# Shaping a nanobody against a Streptomyces barstar-domain protein

The target is a barstar (barnase inhibitor) domain-containing protein from Streptomyces.

Target sequence: MSDGTLAEVLGEGGWVHIELDLSGVVAKPGFMDRCARALTLPDYFGRNWDALADCLTDLSWAPPVRGRLVVITGWQEFARSVPHDWGMAQDVFAEAVDHWRGTETEFQVVLALGGSS

Starting nanobody, numbered sequentially along the chain: QVQLQESGGGLVQAGGSLRLSCAASGRTDSIYISGWFRQAPGTEREFVAAIFWSGGSTYYADSVKGRFTISIDKAKNTVYLQMNSLKPEDTAVYYCAALAFEDGGHPEEYWGQGTQVTVSS

In silico complex, binder last:
């Protein structure tokens, strides 16, 4: 396989793409359910902010990868509906990004912006 | 969509340095990874460096590690490639590339038109 595109380079470099689709999510319980499914969180996940932060800074149950790219789509309704919880979510994701920075197991989060600045 | 424009190429002596710029315009808030590729005459395009727009993690081809540095200025929507200790084998057209999410979450890859770098011995 050729290394002719960024997508190919990331895949051959051991990065995995994870879509966190929040379409239709308007409250914390739905958000936690989407996280559990998209990130394949373990059965012991407590579905609260501290539990999510602990899971995202651990990741020991998942196969080892060079890095994880979490792409968050459809998040705008959640952000409008429960802005405090959206702030908490962003803080938790930022903590995970910072925790893994510079390690052999990286963690990145991207917000897909459907045409808004 | 996203438009990319490279600049900063030119002629430089071996051992010298150049900084390439890649200015992004359009839906730049949808870009999540940018990178540089290069192609010399008669060869296939090869990867040089990549950077994540969030967090700033970087990835380099073995042939340029320690000599090239990729960076980003989010305020200017510009990605840079600082090329030090240049060698004649670095001579190529350098292309900026970006991965961006389009409506519906599908990633699309965008490319610039390229800038020539020529390293004389």
């Amino acid at each position: 396989m050729s290394d002719g595109t960024l997508a190919e380079v990331l895949g051959e470099g051991g990065w995995v793409h994870i879509e966190l689709d929040l379409s239709g999510v308007v409250a914390k319980p739905g958000f936690m359910d989407r996280c559990a499914r998209a990130l394949t969180l373990p059965d012991y996940f407590g579905r609260n902010w501290d539990a999510l932060a602990d899971c995202l800074t651990d990741l020991s149950w998942a196969p080892p990868v060079r890095g994880r790219l979490v792409v968050i789509t459809g998040w705008q309704e959640f952000a409008r509906s429960v802005p405090h919880d959206w702030g908490m979510a962003q803080d938790v994701f930022a903590e995970a990004v910072d925790h893994w920075r510079g390690t052999e197991t990286e963690f990145q989060v991207v917000l897909a912006l459907g045409g808004s600045s | 969509q996203v438009q990319l424009q490279e600049s900063g190429g030119g002629l430089v002596q071996a051992g010298g340095s150049l900084r390439l710029s890649c200015a992004a315009s359009g839906r730049t808030d949808s870009i999540y990874i940018s990178g540089w590729f290069r192609q010399a005459p008669g060869t296939e395009r090869e990867f040089v460096a990549a950077i994540f727009w969030s967090g700033g993690s970087t990835y380099y081809a073995d042939s340029v590690k320690g000599r090239f540095t990729i960076s980003i200025d989010k305020a200017k929507n510009t990605v840079y490639l600082q090329m030090n200790s240049l060698k004649p084998e670095d001579t190529a057209v350098y292309y900026c590339a970006a991965l961006a999410f389009e409506d519906g979450g599908h990633p699309e890859e965008y490319w610039g038109q390229g800038t020539q770098v020529t390293v004389s011995s």

Every structure and outcome here reflects a computed view of the interface, not a laboratory measurement.

## CDR1 beside the target's helix

Is binding predicted to survive p.Gly35Trp in the binder's CDR1 intact?

Result: No, it weakens drastically, and the starting design remains the current lead. Gly35 only grazes target Leu6, and with tryptophan the binder cannot be placed reliably on the target. There is probably no room here for a large ring.

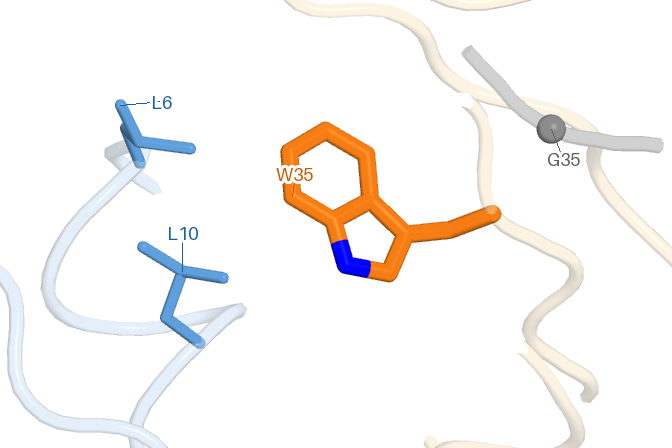
Binder p.Gly35Trp near target Leu6 and Leu10, with the old side chain gray, the new one orange and target residues blue. The close-ups each come from a single predicted structure, whose polar contacts are dashed; the description keeps to bonds found in a majority of the models.

## The target's strands and Leu113 loop

Is p.Gly105Phe in CDR3 likely to harm binding?

Result: No, it is predicted to help, and this variant becomes the current lead. Glycine only brushes target Thr73, whereas phenylalanine lies against His17, Ile18, Glu19 and Val71, and covering this strand surface plausibly explains the gain. Elsewhere, binder Ser30 meets target Leu113, and binder Tyr32 and Gly55 gain hydrogen bonds to target His17 and Arg101, respectively. Binder Ile33 loses contact with target Leu6.

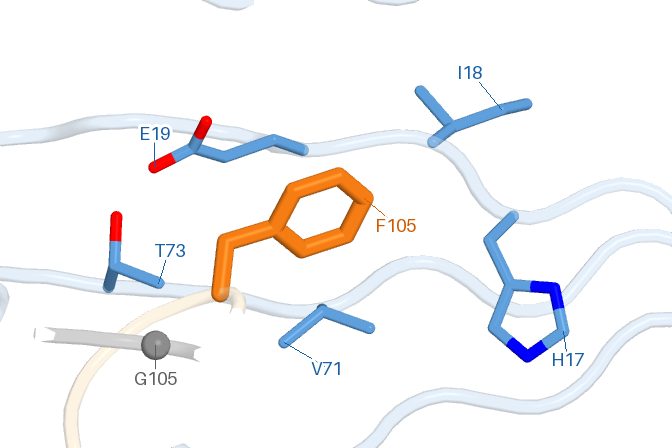
Binder p.Gly105Phe with target His17, Ile18, Glu19 and Val71.

What is the expected binding outcome of p.Gly104Leu in CDR3?

Result: Probably greatly diminished binding. Gly104 forms a backbone hydrogen bond with target Leu113, which leucine gives up for a faint touch on Thr73. Binder Ser30, Tyr32 and Phe101 also lose contacts. Glycine can adopt backbone angles that strain other residues, so the loop's shape may depend on it.

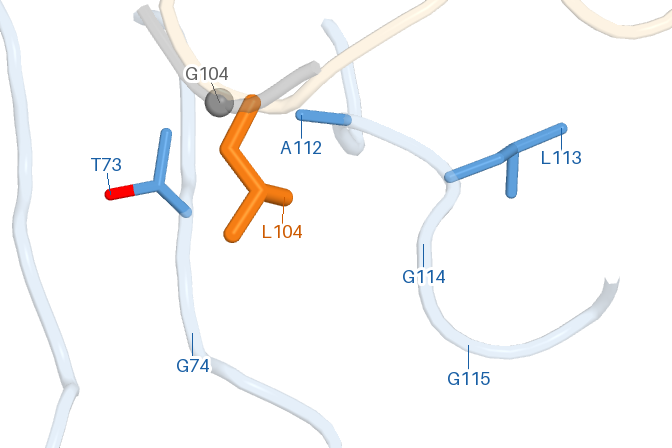
Binder p.Gly104Leu with target Thr73 and Leu113.

Would the p.Phe101Tyr variant in CDR3 be expected to outcompete the current lead?

Result: Plausibly not; they look evenly matched, and Phe101 stays. Tyrosine keeps the contacts with target Leu69, Val71, Val110 and Ala112 and the backbone bond to Leu113, but leaves His17. Binder Tyr32 loses its hydrogen bond to target His17, while binder Tyr59 gains one to target Glu106.

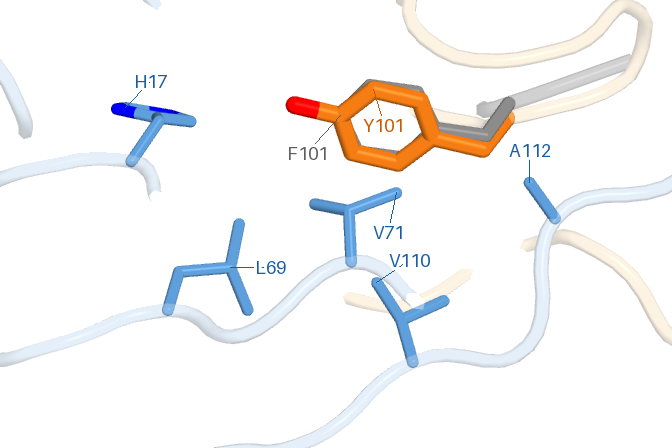
Binder p.Phe101Tyr with target His17, Leu69, Val71 and Val110.

Is the p.Phe101Trp version predicted to bind better than the current lead?

Result: No, it is modelled as a poorer binder. Tryptophan still meets target Val71 and Ala112, but loses His17, Leu69, Val110 and the backbone bond to Leu113. Binder Tyr32 and Gly104 lose their hydrogen bonds too. The double ring seems too bulky for this largely hydrophobic patch.

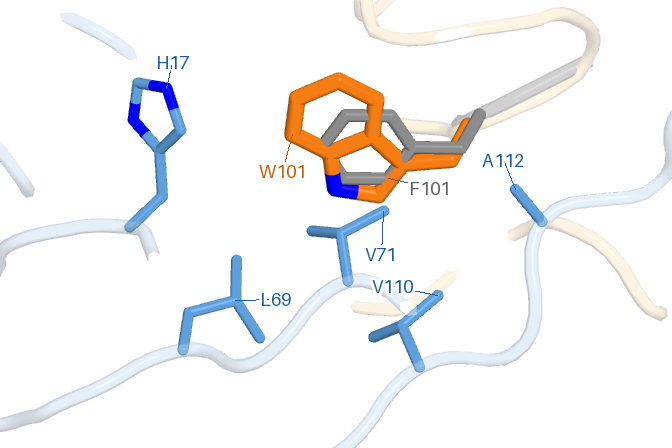
Binder p.Phe101Trp with target Leu69, Val71, Val110 and Ala112.

Does predicted binding survive p.Phe105Ser intact?

Result: No, it weakens. Phenylalanine spans target His17, Ile18, Glu19 and Val71, while the small, polar serine reaches only Glu19. Binder Phe101 also parts from target His17, and binder Gly104 loses its backbone bond. In this design the ring may help seat its neighbours.

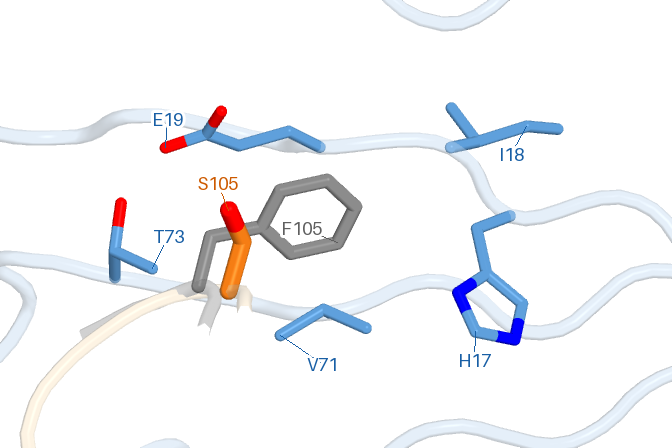
Binder p.Phe105Ser with target His17, Ile18, Glu19 and Val71.

Is p.Asp29Trp in CDR1 likely to harm binding?

Result: Yes, it is predicted to be harmful. Both side chains rest against target Leu113, but with tryptophan that leucine loses its contact with binder Ser30 and its backbone bond with binder Phe101. A hydrophobic ring might seem a natural partner for leucine, yet here it appears to disturb the surrounding fit.

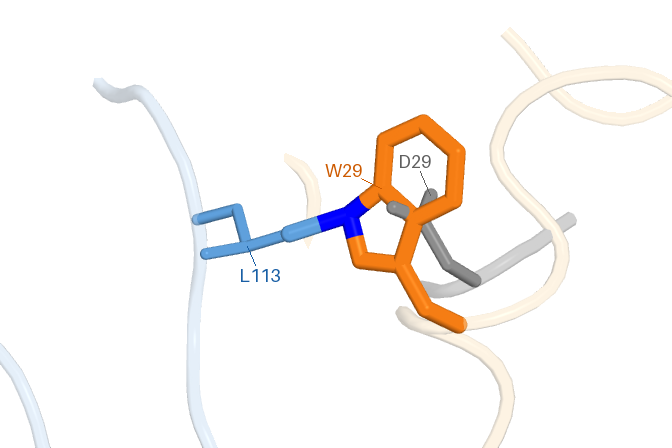
Binder p.Asp29Trp beside target Leu113.

What is the expected binding outcome of p.Phe101Gly?

Result: Probably diminished binding. Removing the ring gives up its contacts with target His17, Leu69, Val71 and Val110, leaving only a light touch on Ala112 and Leu113. The backbone bonds from binder positions 101 and 104 to target Leu113 also disappear, suggesting that the ring helps hold the loop in register.

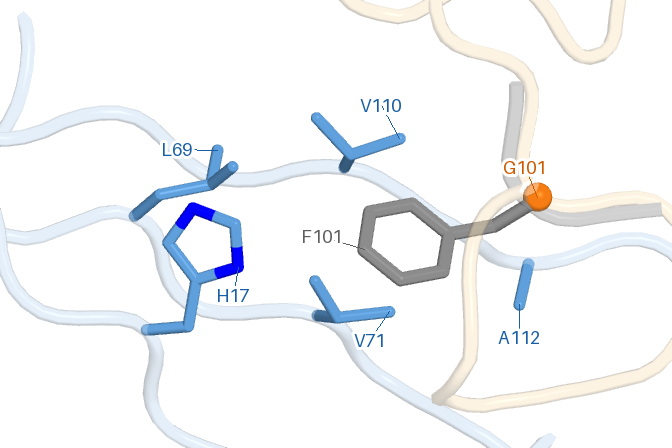
Binder p.Phe101Gly with target His17, Val71, Val110 and Ala112.

Would the p.Gly104Ile variant outcompete the current lead for the target?

Result: No, it is predicted to lose by a wide margin. Isoleucine settles against target Thr73, but the backbone bond to Leu113 is gone, and binder Ser30, Tyr32 and Phe101 all lose contacts. As with leucine, adding a bulky side chain seems to distort the loop.

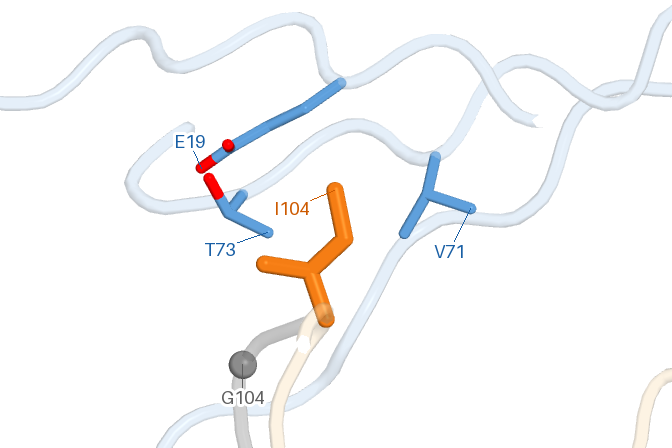
Binder p.Gly104Ile near target Glu19, Val71 and Thr73, with the old binder laid onto the new pose.

## The target's Leu6 helix and His17 strand

Is the p.Ser34Tyr version, altered in CDR1, predicted to bind better than the current lead?

Result: No, they are on par, and Ser34 stays. Serine and tyrosine alike only skim target Leu6, and no other contact changes. The ring appears to be tolerated without finding anything to grip.

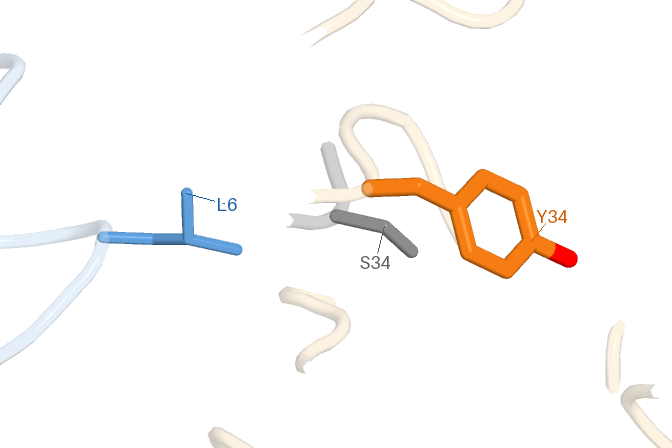
Binder p.Ser34Tyr beside target Leu6.

Is binding expected to survive p.Glu109Ile in CDR3 intact?

Result: No, it weakens severely. Glu109 lies against target Thr5 and Leu6 and hydrogen-bonds to the backbone of Leu6 and Ala7. With isoleucine, no dependable binding arrangement emerges. The first turn of a helix exposes backbone NH groups, so glutamate probably caps this helix in a way that a hydrocarbon side chain cannot.

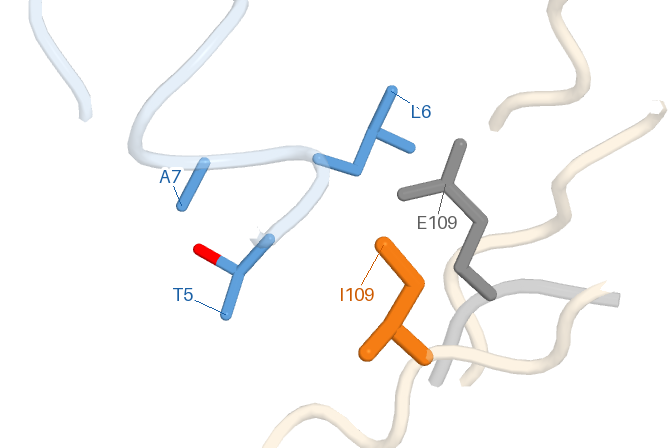
Binder p.Glu109Ile with target Thr5, Leu6 and Ala7.

Is p.Phe105Ile likely to harm binding?

Result: Yes, predicted binding falls. Isoleucine keeps target Glu19 and adds a hydrogen bond from its backbone to His17, but no longer covers Ile18 or Val71. Binder Tyr32 and Gly104 lose their hydrogen bonds. Hydrophobicity alone seems insufficient to stand in for the flat ring.

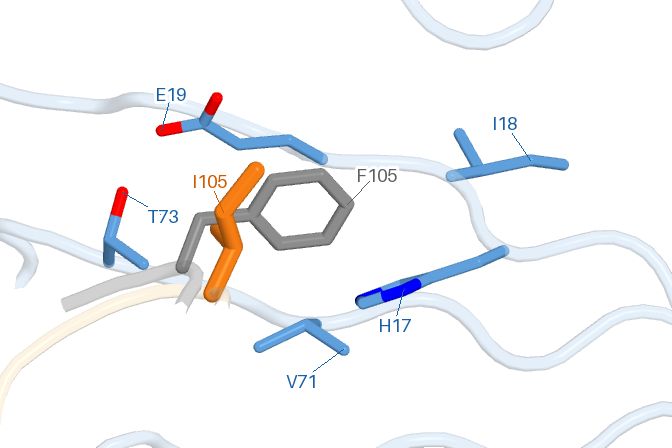
Binder p.Phe105Ile with target His17, Ile18, Glu19 and Val71.

What is the expected binding outcome of p.Leu99Asn in CDR3?

Result: Probably improved binding, and Asn99 joins Phe105 in the current lead. Leucine contacts target Leu6 and Ala7, while asparagine keeps only Leu6. Binder Ile33 regains target Leu6, but binder Glu109 loses its packing there and its bond to target Ala7, and binder Tyr32 loses its bond to target His17. The helix may sit a little differently, though these contacts do not clearly explain the gain.

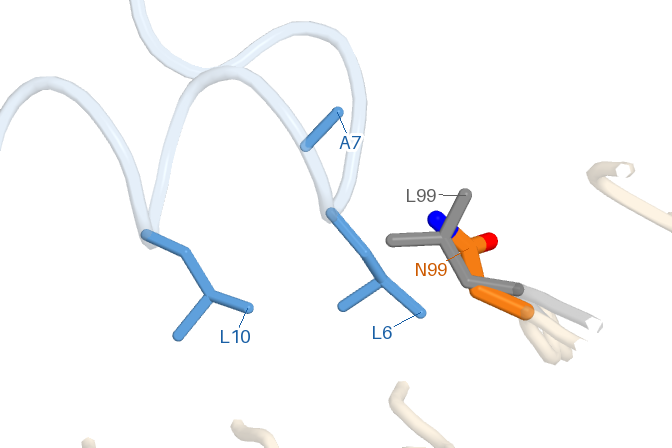
Binder p.Leu99Asn with target Leu6, Ala7 and Leu10.

With Asn99 in place, would the p.Phe105Ser variant be expected to outcompete the current lead?

Result: Plausibly not; they look evenly matched, and Phe105 stays. Serine gives up target His17 and Ile18, but keeps Glu19 and Val71 and adds a hydrogen bond to Glu19. That may offset the missing ring and the loss of binder Gly104's backbone bond. A replacement's cost can depend on the rest of the design.

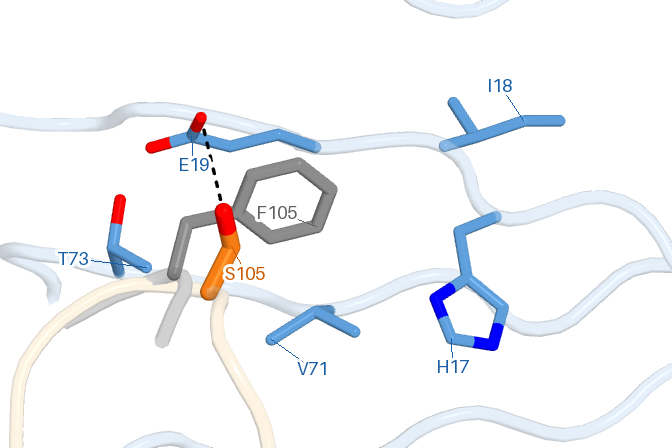
Binder p.Phe105Ser with target His17, Ile18, Glu19 and Val71.

Is the p.Ile33Ser version, altered in CDR1, predicted to bind better than the current lead?

Result: No, it is modelled as a far poorer binder. Ile33 nestles against target Leu6 and Leu10, whereas serine scarcely reaches them or Glu12. Contacts also shift at binder Ser30, Phe37, Tyr59 and Glu109, some lost and some gained. This leucine face of the helix probably needs a substantial hydrophobic partner.

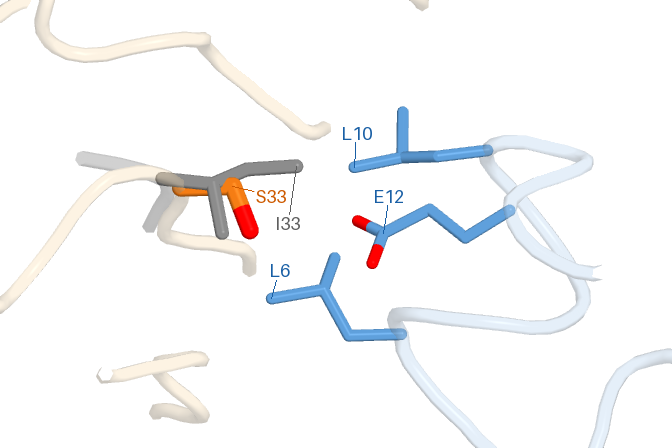
Binder p.Ile33Ser with target Leu6, Leu10 and Glu12.

## The middle of CDR3

Does predicted binding survive p.Glu102Phe intact?

Result: Yes, it is about the same, and Glu102 stays. Glutamate only brushes target Leu113 and Gly114. Phenylalanine gains a backbone hydrogen bond with Gly114, while binder Gly104 and Glu109 lose their bonds to target Leu113 and Leu6. The ring itself appears to find no surface to cover.

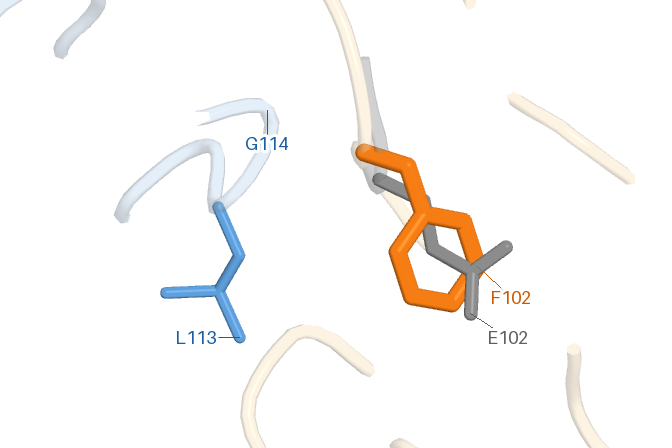
Binder p.Glu102Phe with target Leu113 and Gly114.

With Asn99 in place, is p.Phe101Tyr likely to harm binding?

Result: No, it is predicted to be beneficial, and Tyr101 enters the current lead. Tyrosine leaves target Leu69 but keeps Val71, Val110, Ala112 and the backbone bond to Leu113. It now both touches and hydrogen-bonds to target His17, which binder Tyr32 also contacts. The earlier, neutral tyrosine variant lacks this bond, suggesting that the hydroxyl pays off when it can reach a partner.

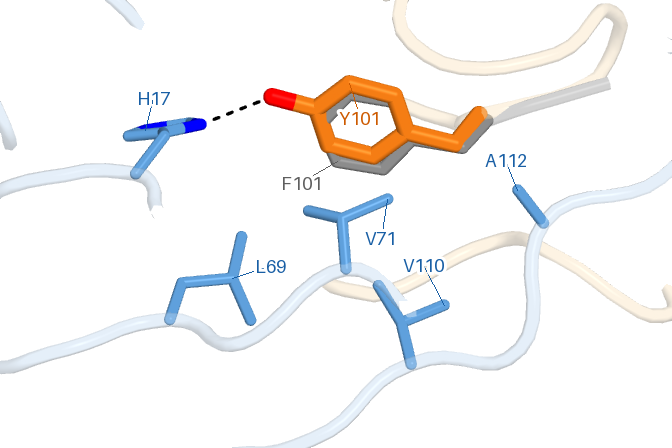
Binder p.Phe101Tyr with target His17, Val71, Val110 and Ala112.

What is the expected binding outcome of p.Gly104Leu alongside Asn99 and Tyr101?

Result: Probably greatly diminished binding. Leucine again trades the backbone bond with target Leu113 for a glancing contact with Thr73, and binder Tyr32 and Tyr101 no longer lie against target His17. A new backbone bond from binder Glu102 to target Leu113 does not rescue it. Since other variants lose Gly104's bond at no evident cost, loop shape or crowding is the likelier problem.

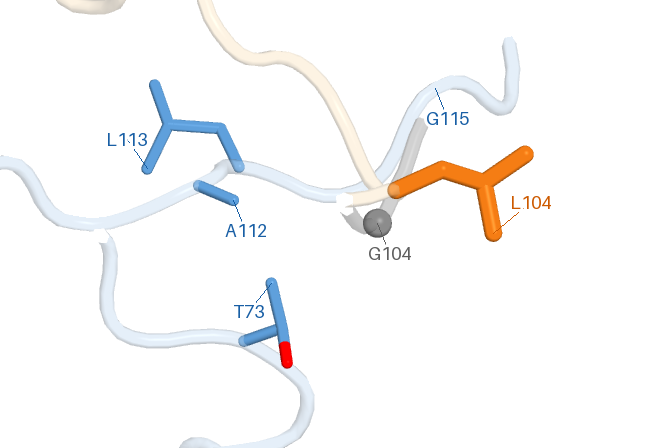
Binder p.Gly104Leu with target Thr73, Ala112, Leu113 and Gly115.

With Asn99 and Tyr101 present, would the p.Phe105Ser variant outcompete the current lead?

Result: No, it is predicted to lose. Serine hydrogen-bonds to target Glu19 and, through its backbone, to His17, but gives up Ile18 and Val71. Binder Tyr32 leaves target His17, and binder Gly104 and Glu109 lose hydrogen bonds. New contacts at binder Tyr101 and Glu102 apparently cannot make up the difference.

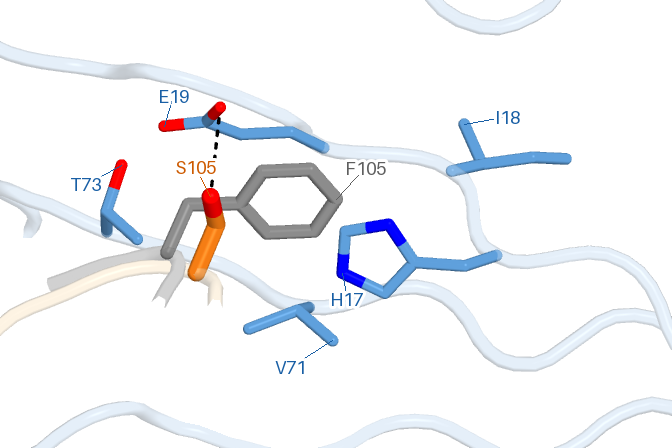
Binder p.Phe105Ser with target His17, Ile18, Glu19 and Val71.

## The whole interface

The best design overall carries p.Leu99Asn, p.Phe101Tyr and p.Gly105Phe. It is predicted to bind far better than the starting nanobody, and its interface is modelled with confidence.

Final sequence: QVQLQESGGGLVQAGGSLRLSCAASGRTDSIYISGWFRQAPGTEREFVAAIFWSGGSTYYADSVKGRFTISIDKAKNTVYLQMNSLKPEDTAVYYCAANAYEDGFHPEEYWGQGTQVTVSS

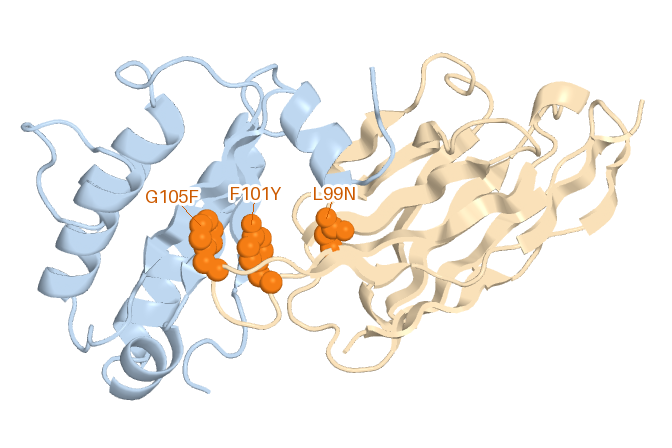
The final complex, with the target pale blue, the binder pale orange and the side chains that differ from the start as orange spheres.

What does this target want from a binder?

At the target's helix, the predictions favor hydrophobic Ile33 on the binder against target Leu6 and Leu10, and binder Glu109 bonding to the helix's exposed backbone. At binder position 99 they prefer asparagine to leucine, for unclear reasons. Binder Phe37, Phe47, Phe52 and Tyr59 add aromatic contacts, though no variant tests them.

Across the target's strands, the predictions favor a single aromatic ring at binder position 101, preferably tyrosine when it can bond to target His17. Phenylalanine is the most dependable choice tried at binder position 105, with serine matching it in only one setting. Between them, glycine is strongly favored at position 104, beside target Leu113.

The replacements predicted to cost most in the binder are bulky residues at Gly35 or Gly104, serine at Ile33 and isoleucine at Glu109. Tryptophan at 29 or 101, glycine at 101 and isoleucine at 105 are also disfavored, while aromatic rings at 34 and 102 bring no expected gain.